The target is a ToxB-like N-terminal ascomycota domain-containing protein from the Colletotrichum gloeosporioides species complex, and the sequence used here may represent just one domain of it. The site is made mostly of strands, with some neighboring loops, and the binder is a nanobody.

Target sequence: MRATLLVILTTCFAGVTIAQQTACQIELLNINQEVVDSVCIPCDSTRAMRDATAPHGAVNYQVHVDSNCGVGLDRGNLVNGATFRSAGPCTP

Starting nanobody: QVQLVESGGGLVRTGGSLRLSCAASGSLSSIDSRKWYRQAPGLQREWIATISSSGSVFYASSVEGRFTGSRENEETVYLYLNNLEPEDTAVYYCEVEDIETGEFYWGQGTQVTVSS

Backbone model:
Amino acid sequence: MRATLLVILTTCFAGVTIAQQTACQIELLNINQEVVDSVCIPCDSTRAMRDATAPHGAVNYQVHVDSNCGVGLDRGNLVNGATFRSAGPCTP
Amino acid sequence: QVQLVESGGGLVRTGGSLRLSCAASGSLSSIDSRKWYRQAPGLQREWIATISSSGSVFYASSVEGRFTGSRENEETVYLYLNNLEPEDTAVYYCEVEDIETGEFYWGQGTQVTVSS
């Protein structure tokens, strides 16, 4: 047990129960490197993220995350110098 | 269809505190995170915090340490505003996405005014 014997913790992951990482915290940054949105996105799922700082009105992205916190867009491309950054796992 | 109502805004002095509430109603089965934004006159709308369905909270750097988000249940979240400054004066909005339809919903906002 210590299941978690941690793992939690850890596992070749950690752990991990079978708990693989189930969700990834994604940050959206504008050209000035300010975080303008942050969402916990379950692996293999898509969630909207929004850059409300865009110069001609808010820009919405449909952001998909794979099991390694790899980030992609379901459609379109990043604009206005925006970027994504994974901030690691997030717990439901 | 989801309806959101923000409340709890008001006039406070610098250094004061407020608790904002966001209550959701309607069809909540496809709602996930709840977000807080604010917009001061003449400025762009600013993301402040995301409150996940589990209750974890992520903050913009401009408010981290002063604001605290929490989730009461699927319907209601709060934003505690502490150590308020005149620059925090804005209309505060709550937002959700319906993850099945991609529709966004917002409330009408609640005004926070911080006097010096």

Residues are numbered sequentially along each chain, not by an antibody scheme. All structures and outcomes described here are computational predictions, not experimental measurements.

On the target, the site takes in Q25, the stretch from V35 to V39, the strand from T46 to R50, a loop from A52 to P55, N60 and Q62, and the C-terminal T91 and P92. In the starting model, the nanobody's D32, K35 and E95 formed salt bridges with the target's R47, D37 and R50, respectively. Its framework took part too, with W47 lying across target residues V35 to S38 and Q44 hydrogen bonding to the backbone of target T53 and A54. Each design below made one mutation in the working design, the best found up to that point, and was compared with it.

The first design was F58K, in CDR2, where the phenylalanine rested against the target's Q25. The mutation was favored by the calculation and entered the working design. Lysine kept the contact with Q25, so the contacts alone do not explain the gain. A polar side chain may simply suit this polar neighbor better than a phenyl ring does.

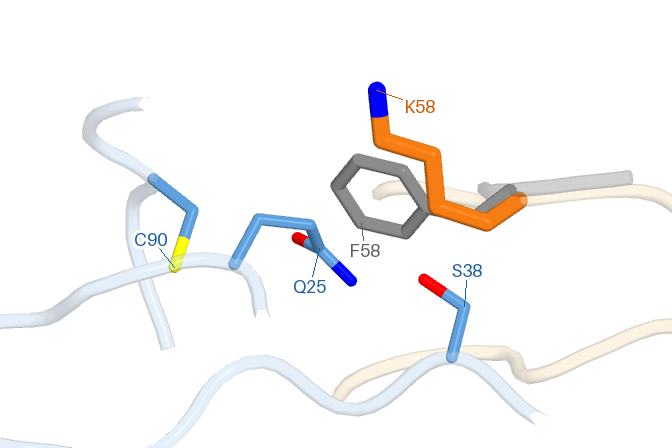
F58K near target Q25, S38 and C90, with the old side chain in gray, the new one in orange and target residues in blue. In every panel, a dashed line is a polar contact in that particular model; a bond that most other predictions lack is treated as absent in the text.

Also in CDR2, T50 made a hydrogen bond to the backbone of the target's S38. With T50N, the design ranked far worse, and the nanobody could no longer be placed reliably on the target. Asparagine can form hydrogen bonds too, but it is longer and lacks threonine's branch next to the backbone, so it may not fit the same space. Threonine stayed.

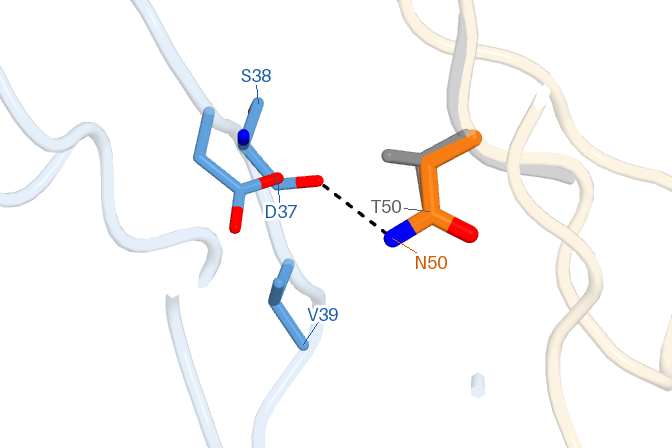
T50N beside target D37, S38 and V39.

I99Y changed a CDR3 isoleucine that leaned on the target's R47. Predicted affinity increased greatly, and the working design now carried F58K+I99Y. Tyrosine lay against the same arginine, and the binder's S54 gained a contact with target T91. Arginine ends in a flat guanidinium group, and a long side chain with a flat end of its own can probably cover it better than isoleucine can.

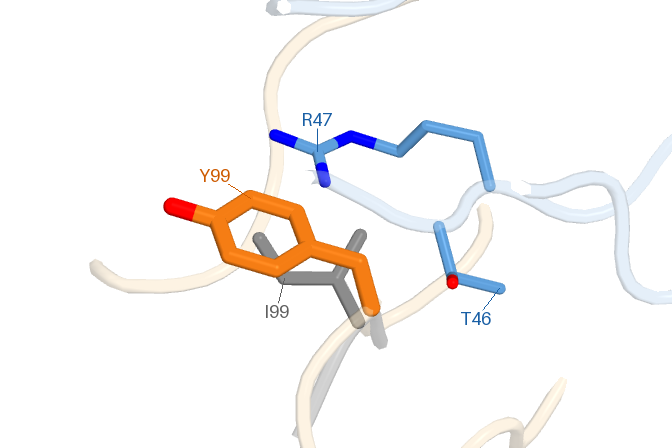
I99Y with target T46 and R47.

Y99V then put a small, branched residue in place of that tyrosine next to target R47. It was strongly disfavored by the calculation. Valine still reached R47, and the framework's W106 picked up a contact with target R50, but this did not compensate. Like the original isoleucine, valine presumably offers the arginine too little surface.

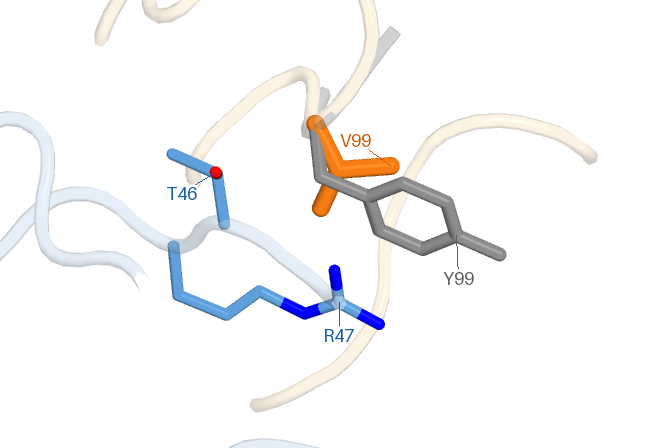
Y99V with target T46 and R47.

Y99M exchanged the same tyrosine, still lying on target R47, for a long and flexible side chain. This was computed to be highly unfavorable, and tyrosine was retained. Methionine also touched R47, which suggests that length and hydrophobicity are not enough without a broad, flat group.

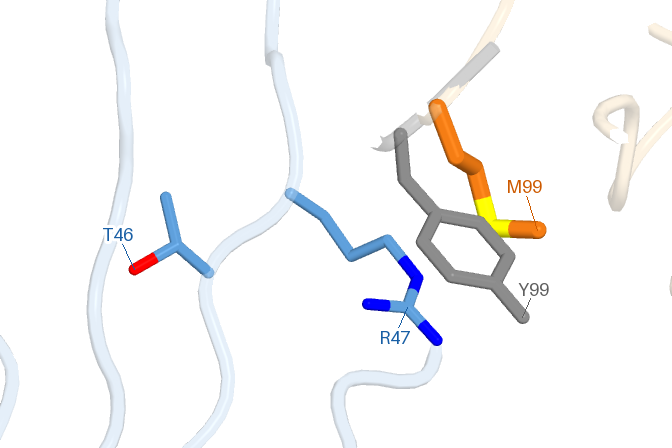
Y99M with target T46 and R47.

Nearby in CDR3, E97 touched the target's A48 and hydrogen bonded to its backbone. The E97W design ranked better, making the working design F58K+I99Y+E97W. Tryptophan gave up the hydrogen bond but spread over target T46, R47, A48 and Q62, while the binder's K35 formed a bond to the A48 backbone. The wider coverage is a likely source of the gain, and the new K35 bond may have made up for the lost one.

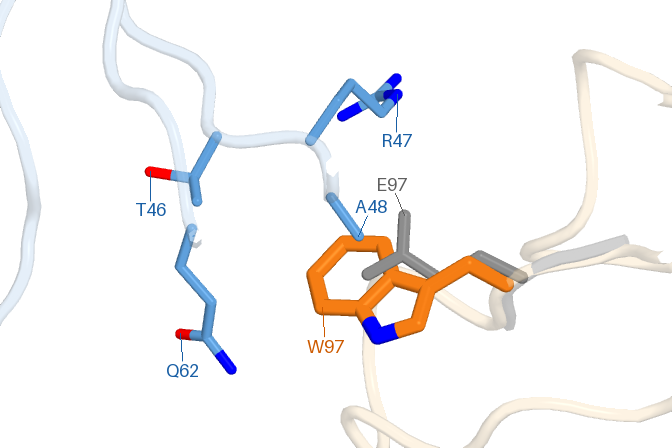
E97W among target T46, R47, A48 and Q62.

In CDR1, D32 sat against the target's R47 and formed a salt bridge with it. D32N, which keeps nearly the same shape but removes the charge, brought a large decrease in predicted affinity and was dropped. The calculation found no dependable arrangement for the complex. Because the mutation is otherwise so modest, the negative charge is probably what matters here.

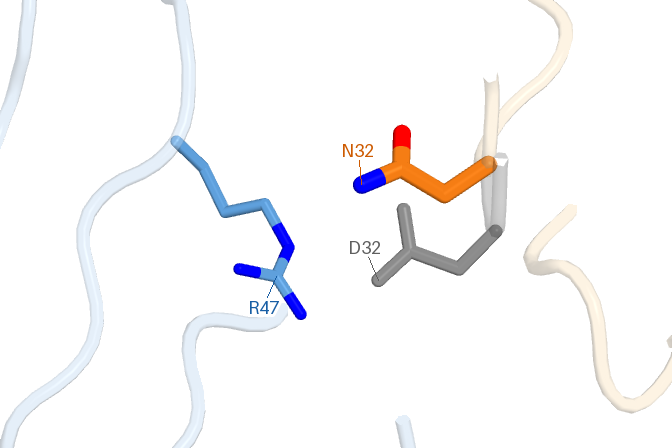
D32N next to target R47.

Y99R returned to the CDR3 tyrosine covering target R47. The design ranked about the same, so tyrosine remained. The new arginine lay against R47 despite bringing two positive charges close together, and the bond from binder K35 to the target's A48 backbone was lost. Guanidinium groups can stack face to face, which could explain why arginine matched tyrosine when valine and methionine had not.

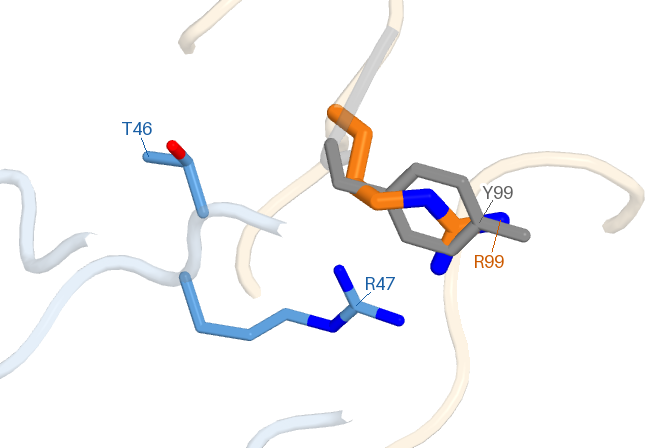
Y99R with target T46 and R47.

K58S shortened the CDR2 lysine, which by now touched both Q25 and S38 of the target. Predicted affinity was essentially unchanged, and lysine was kept. Serine traded those contacts for a hydrogen bond to S38, and the binder's S52 and S56 each gained one to the backbone of target T91. The position seems to accept quite different polar residues, with no particular need for a positive charge.

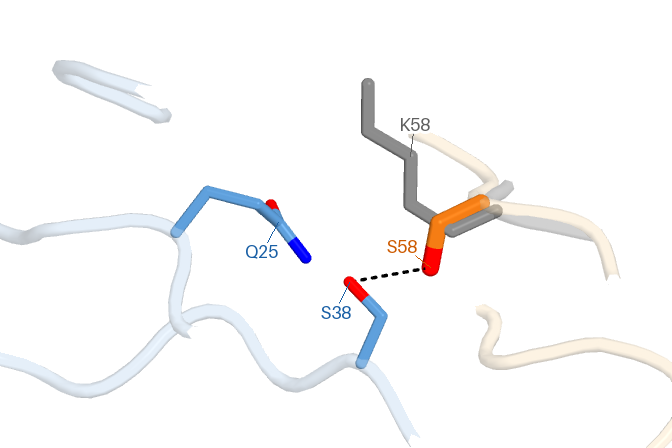
K58S near target Q25 and S38.

F104, in CDR3, lay over the target's A48, R50 and N60. F104Q was computed to be very unfavorable. Glutamine only grazed R50 and N60, and other interactions disappeared as well: the salt bridge from binder E95 to target R50, the bond from binder K35 to target A48, and the contact of binder S52 with target P92. The phenyl ring may therefore both fill this patch and help keep the surrounding interface seated.

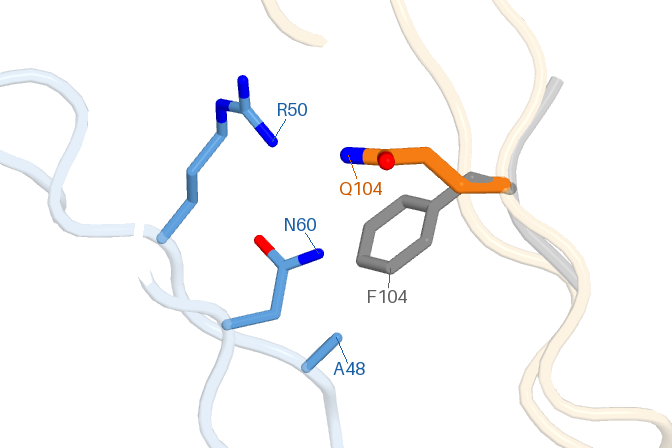
F104Q against target A48, R50 and N60.

S52F placed a ring where a small CDR2 serine touched the target's last residue, P92. The calculation strongly disfavored it and gave no trustworthy model of the complex. The likeliest reading is that there is too little room for phenylalanine beside the target's C terminus, and serine stayed in place.

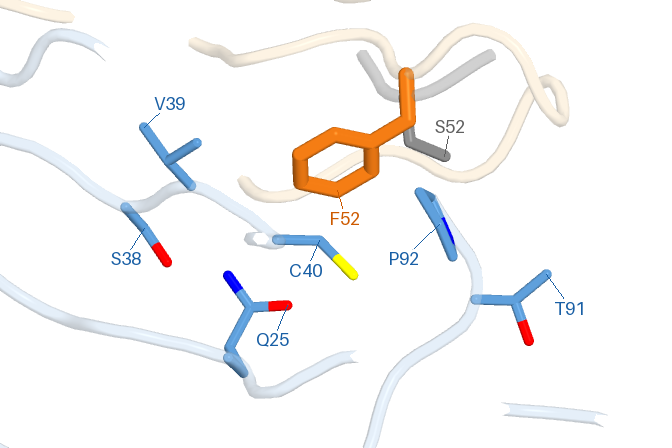
S52F with target S38, V39, T91 and P92 among the surrounding residues.

S33T added a methyl group to a CDR1 serine that only brushed the target's V39. It was computed to be roughly neutral and was not carried forward. Threonine made equally marginal contact with V39, so neither residue appears to contribute much directly.

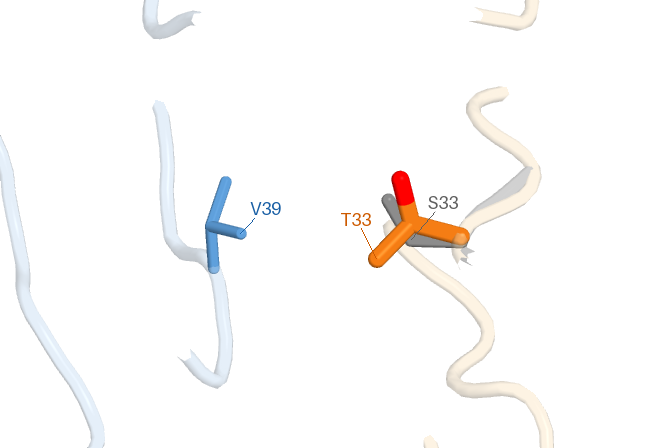
S33T near target V39.

F104H tried a different ring in place of the phenylalanine spanning target A48, R50 and N60. Predicted affinity fell sharply, and the binding orientation became uncertain. Histidine is aromatic but smaller and more polar. Taken with the glutamine result, this suggests that the patch prefers a sizable hydrophobic face.

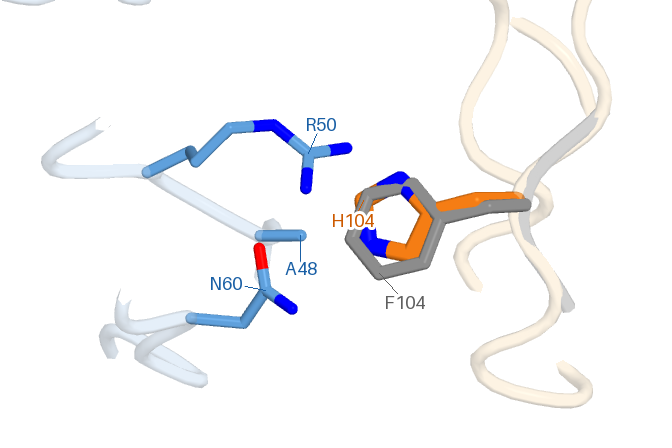
F104H laid onto the earlier design's pose, with target A48, R50 and N60.

E95W replaced the CDR3 glutamate that formed a salt bridge with the target's R50. The design ranked far worse and was set aside. The nanobody shifted on the target, leaving tryptophan with only a faint contact to A48. Binder K35 and F104 lost their interactions with target A48, and binder Q44 lost its bond to the backbone of target T53. Charge and size changed together, so the missing salt bridge, the added bulk or both could be responsible.

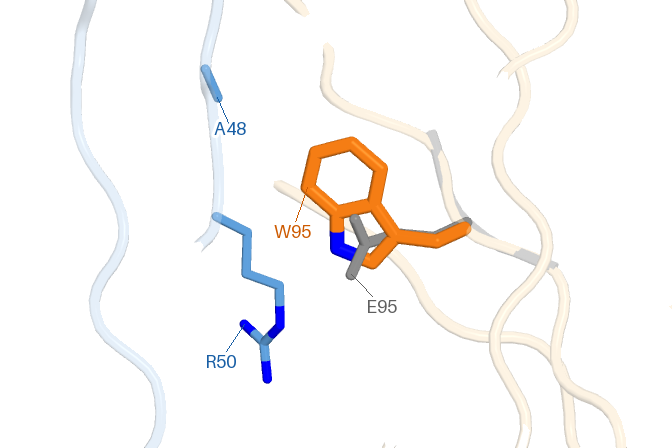
E95W near target A48 and R50.

T50V swapped a hydroxyl for a methyl on the CDR2 threonine, which both touched target S38 and hydrogen bonded to its backbone. Predicted affinity decreased, though less than with asparagine, and threonine was again kept. Valine held the contact but could not make the bond. Binder S52 gained a hydrogen bond to target T91, while binder K35 and K58 lost their links to target A48 and S38, respectively. The two mutations at this position suggest that both threonine's compact shape and its hydroxyl count.

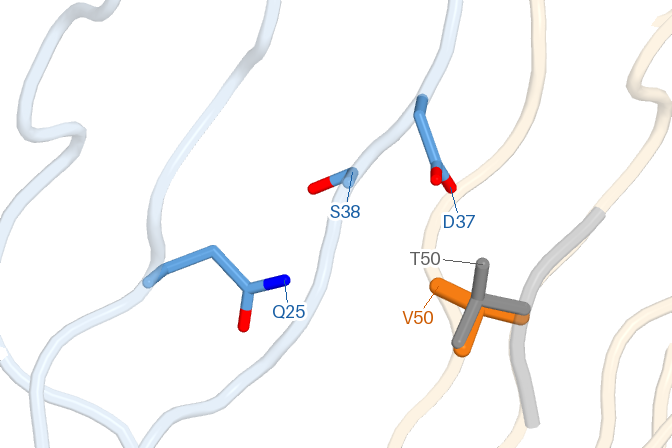
T50V with target Q25, D37 and S38.

D32Y put an aromatic residue in place of the CDR1 aspartate paired with target R47. It was heavily disfavored by the calculation, with no well-defined binding mode. Although tyrosine had suited this arginine from binder position 99, here it removed the negative charge, as asparagine had, and may have added crowding too.

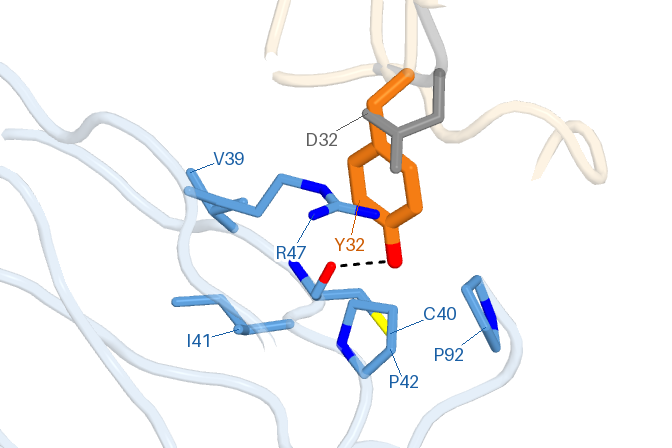
D32Y with target R47 and nearby V39, I41, P42 and P92.

W97M replaced the CDR3 tryptophan stretched across target T46, R47, A48 and Q62. The design ranked worse, so tryptophan remained. Methionine reached only A48, and the bond from binder K35 to that residue's backbone was lost. This supports the idea that the breadth of the indole ring matters more than hydrophobicity alone.

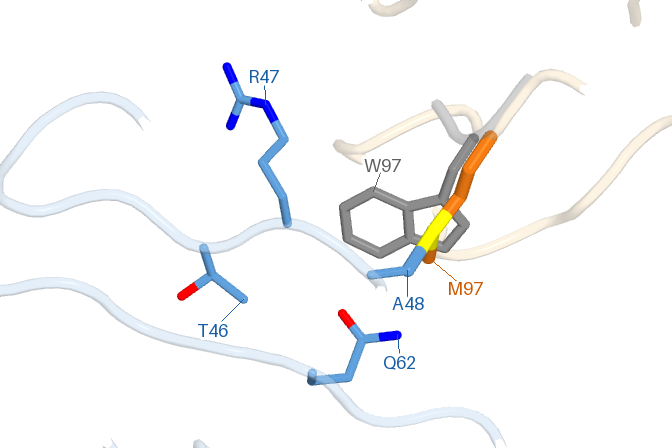
W97M among target T46, R47, A48 and Q62.

S52W introduced tryptophan at the CDR2 serine touching target P92. It was computed to be severely unfavorable, and the position of the nanobody could not be established with confidence. As with phenylalanine, a large ring probably cannot be accommodated here.

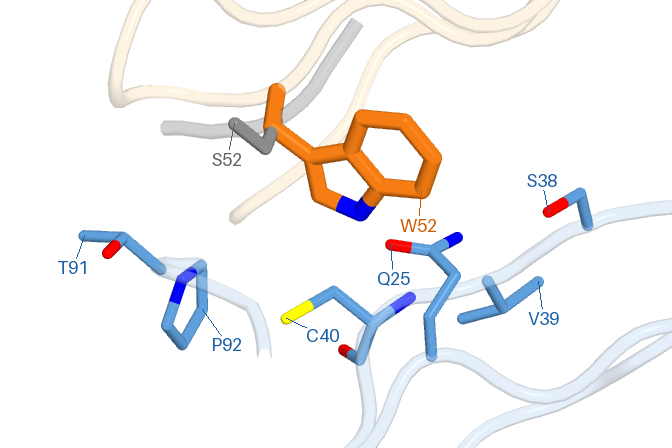
S52W with target S38, V39, T91 and P92 among the surrounding residues.

The best design overall was F58K+I99Y+E97W. It ranked far better than the starting nanobody, and its interface was predicted with confidence.

Final nanobody: QVQLVESGGGLVRTGGSLRLSCAASGSLSSIDSRKWYRQAPGLQREWIATISSSGSVKYASSVEGRFTGSRENEETVYLYLNNLEPEDTAVYYCEVWDYETGEFYWGQGTQVTVSS

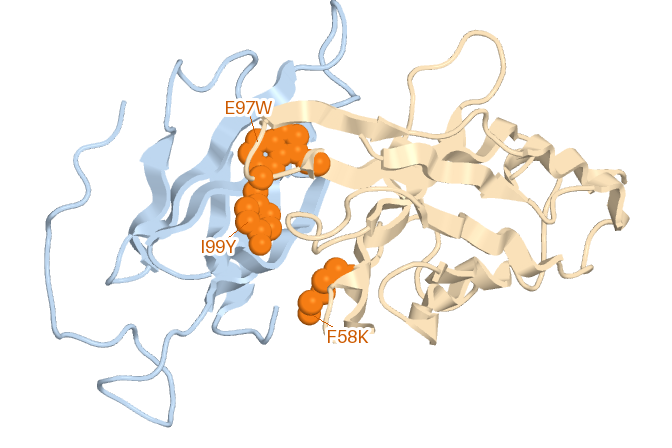
The whole final complex, with the target in pale blue, the nanobody in pale orange and the side chains that differ from the start as orange spheres.

For this target, the predictions favor a binder that meets the strand from T46 to R50 with both acidic residues and broad, flat side chains. Target R47 was best served by aspartate at binder position 32 together with tyrosine at 99, where arginine did about as well. Target R50 paired with glutamate at 95. Tryptophan at 97 covered the target from T46 to A48 and out to Q62, and phenylalanine at 104 covered A48, R50 and N60.

Around target S38 and the C terminus, the predictions favor polar and mostly small residues: threonine at binder position 50, serine at 52, and lysine or serine at 58. The binder's K35, Y37, Q44, W47 and S54 also contacted the target in the final model, but they were never mutated, so their importance is untested. The changes to avoid, by these calculations, are removing the acids at 32 and 95, putting aliphatic residues at 97 or 99, making 104 polar, giving up threonine's shape or hydroxyl at 50, and forcing a large ring into 52.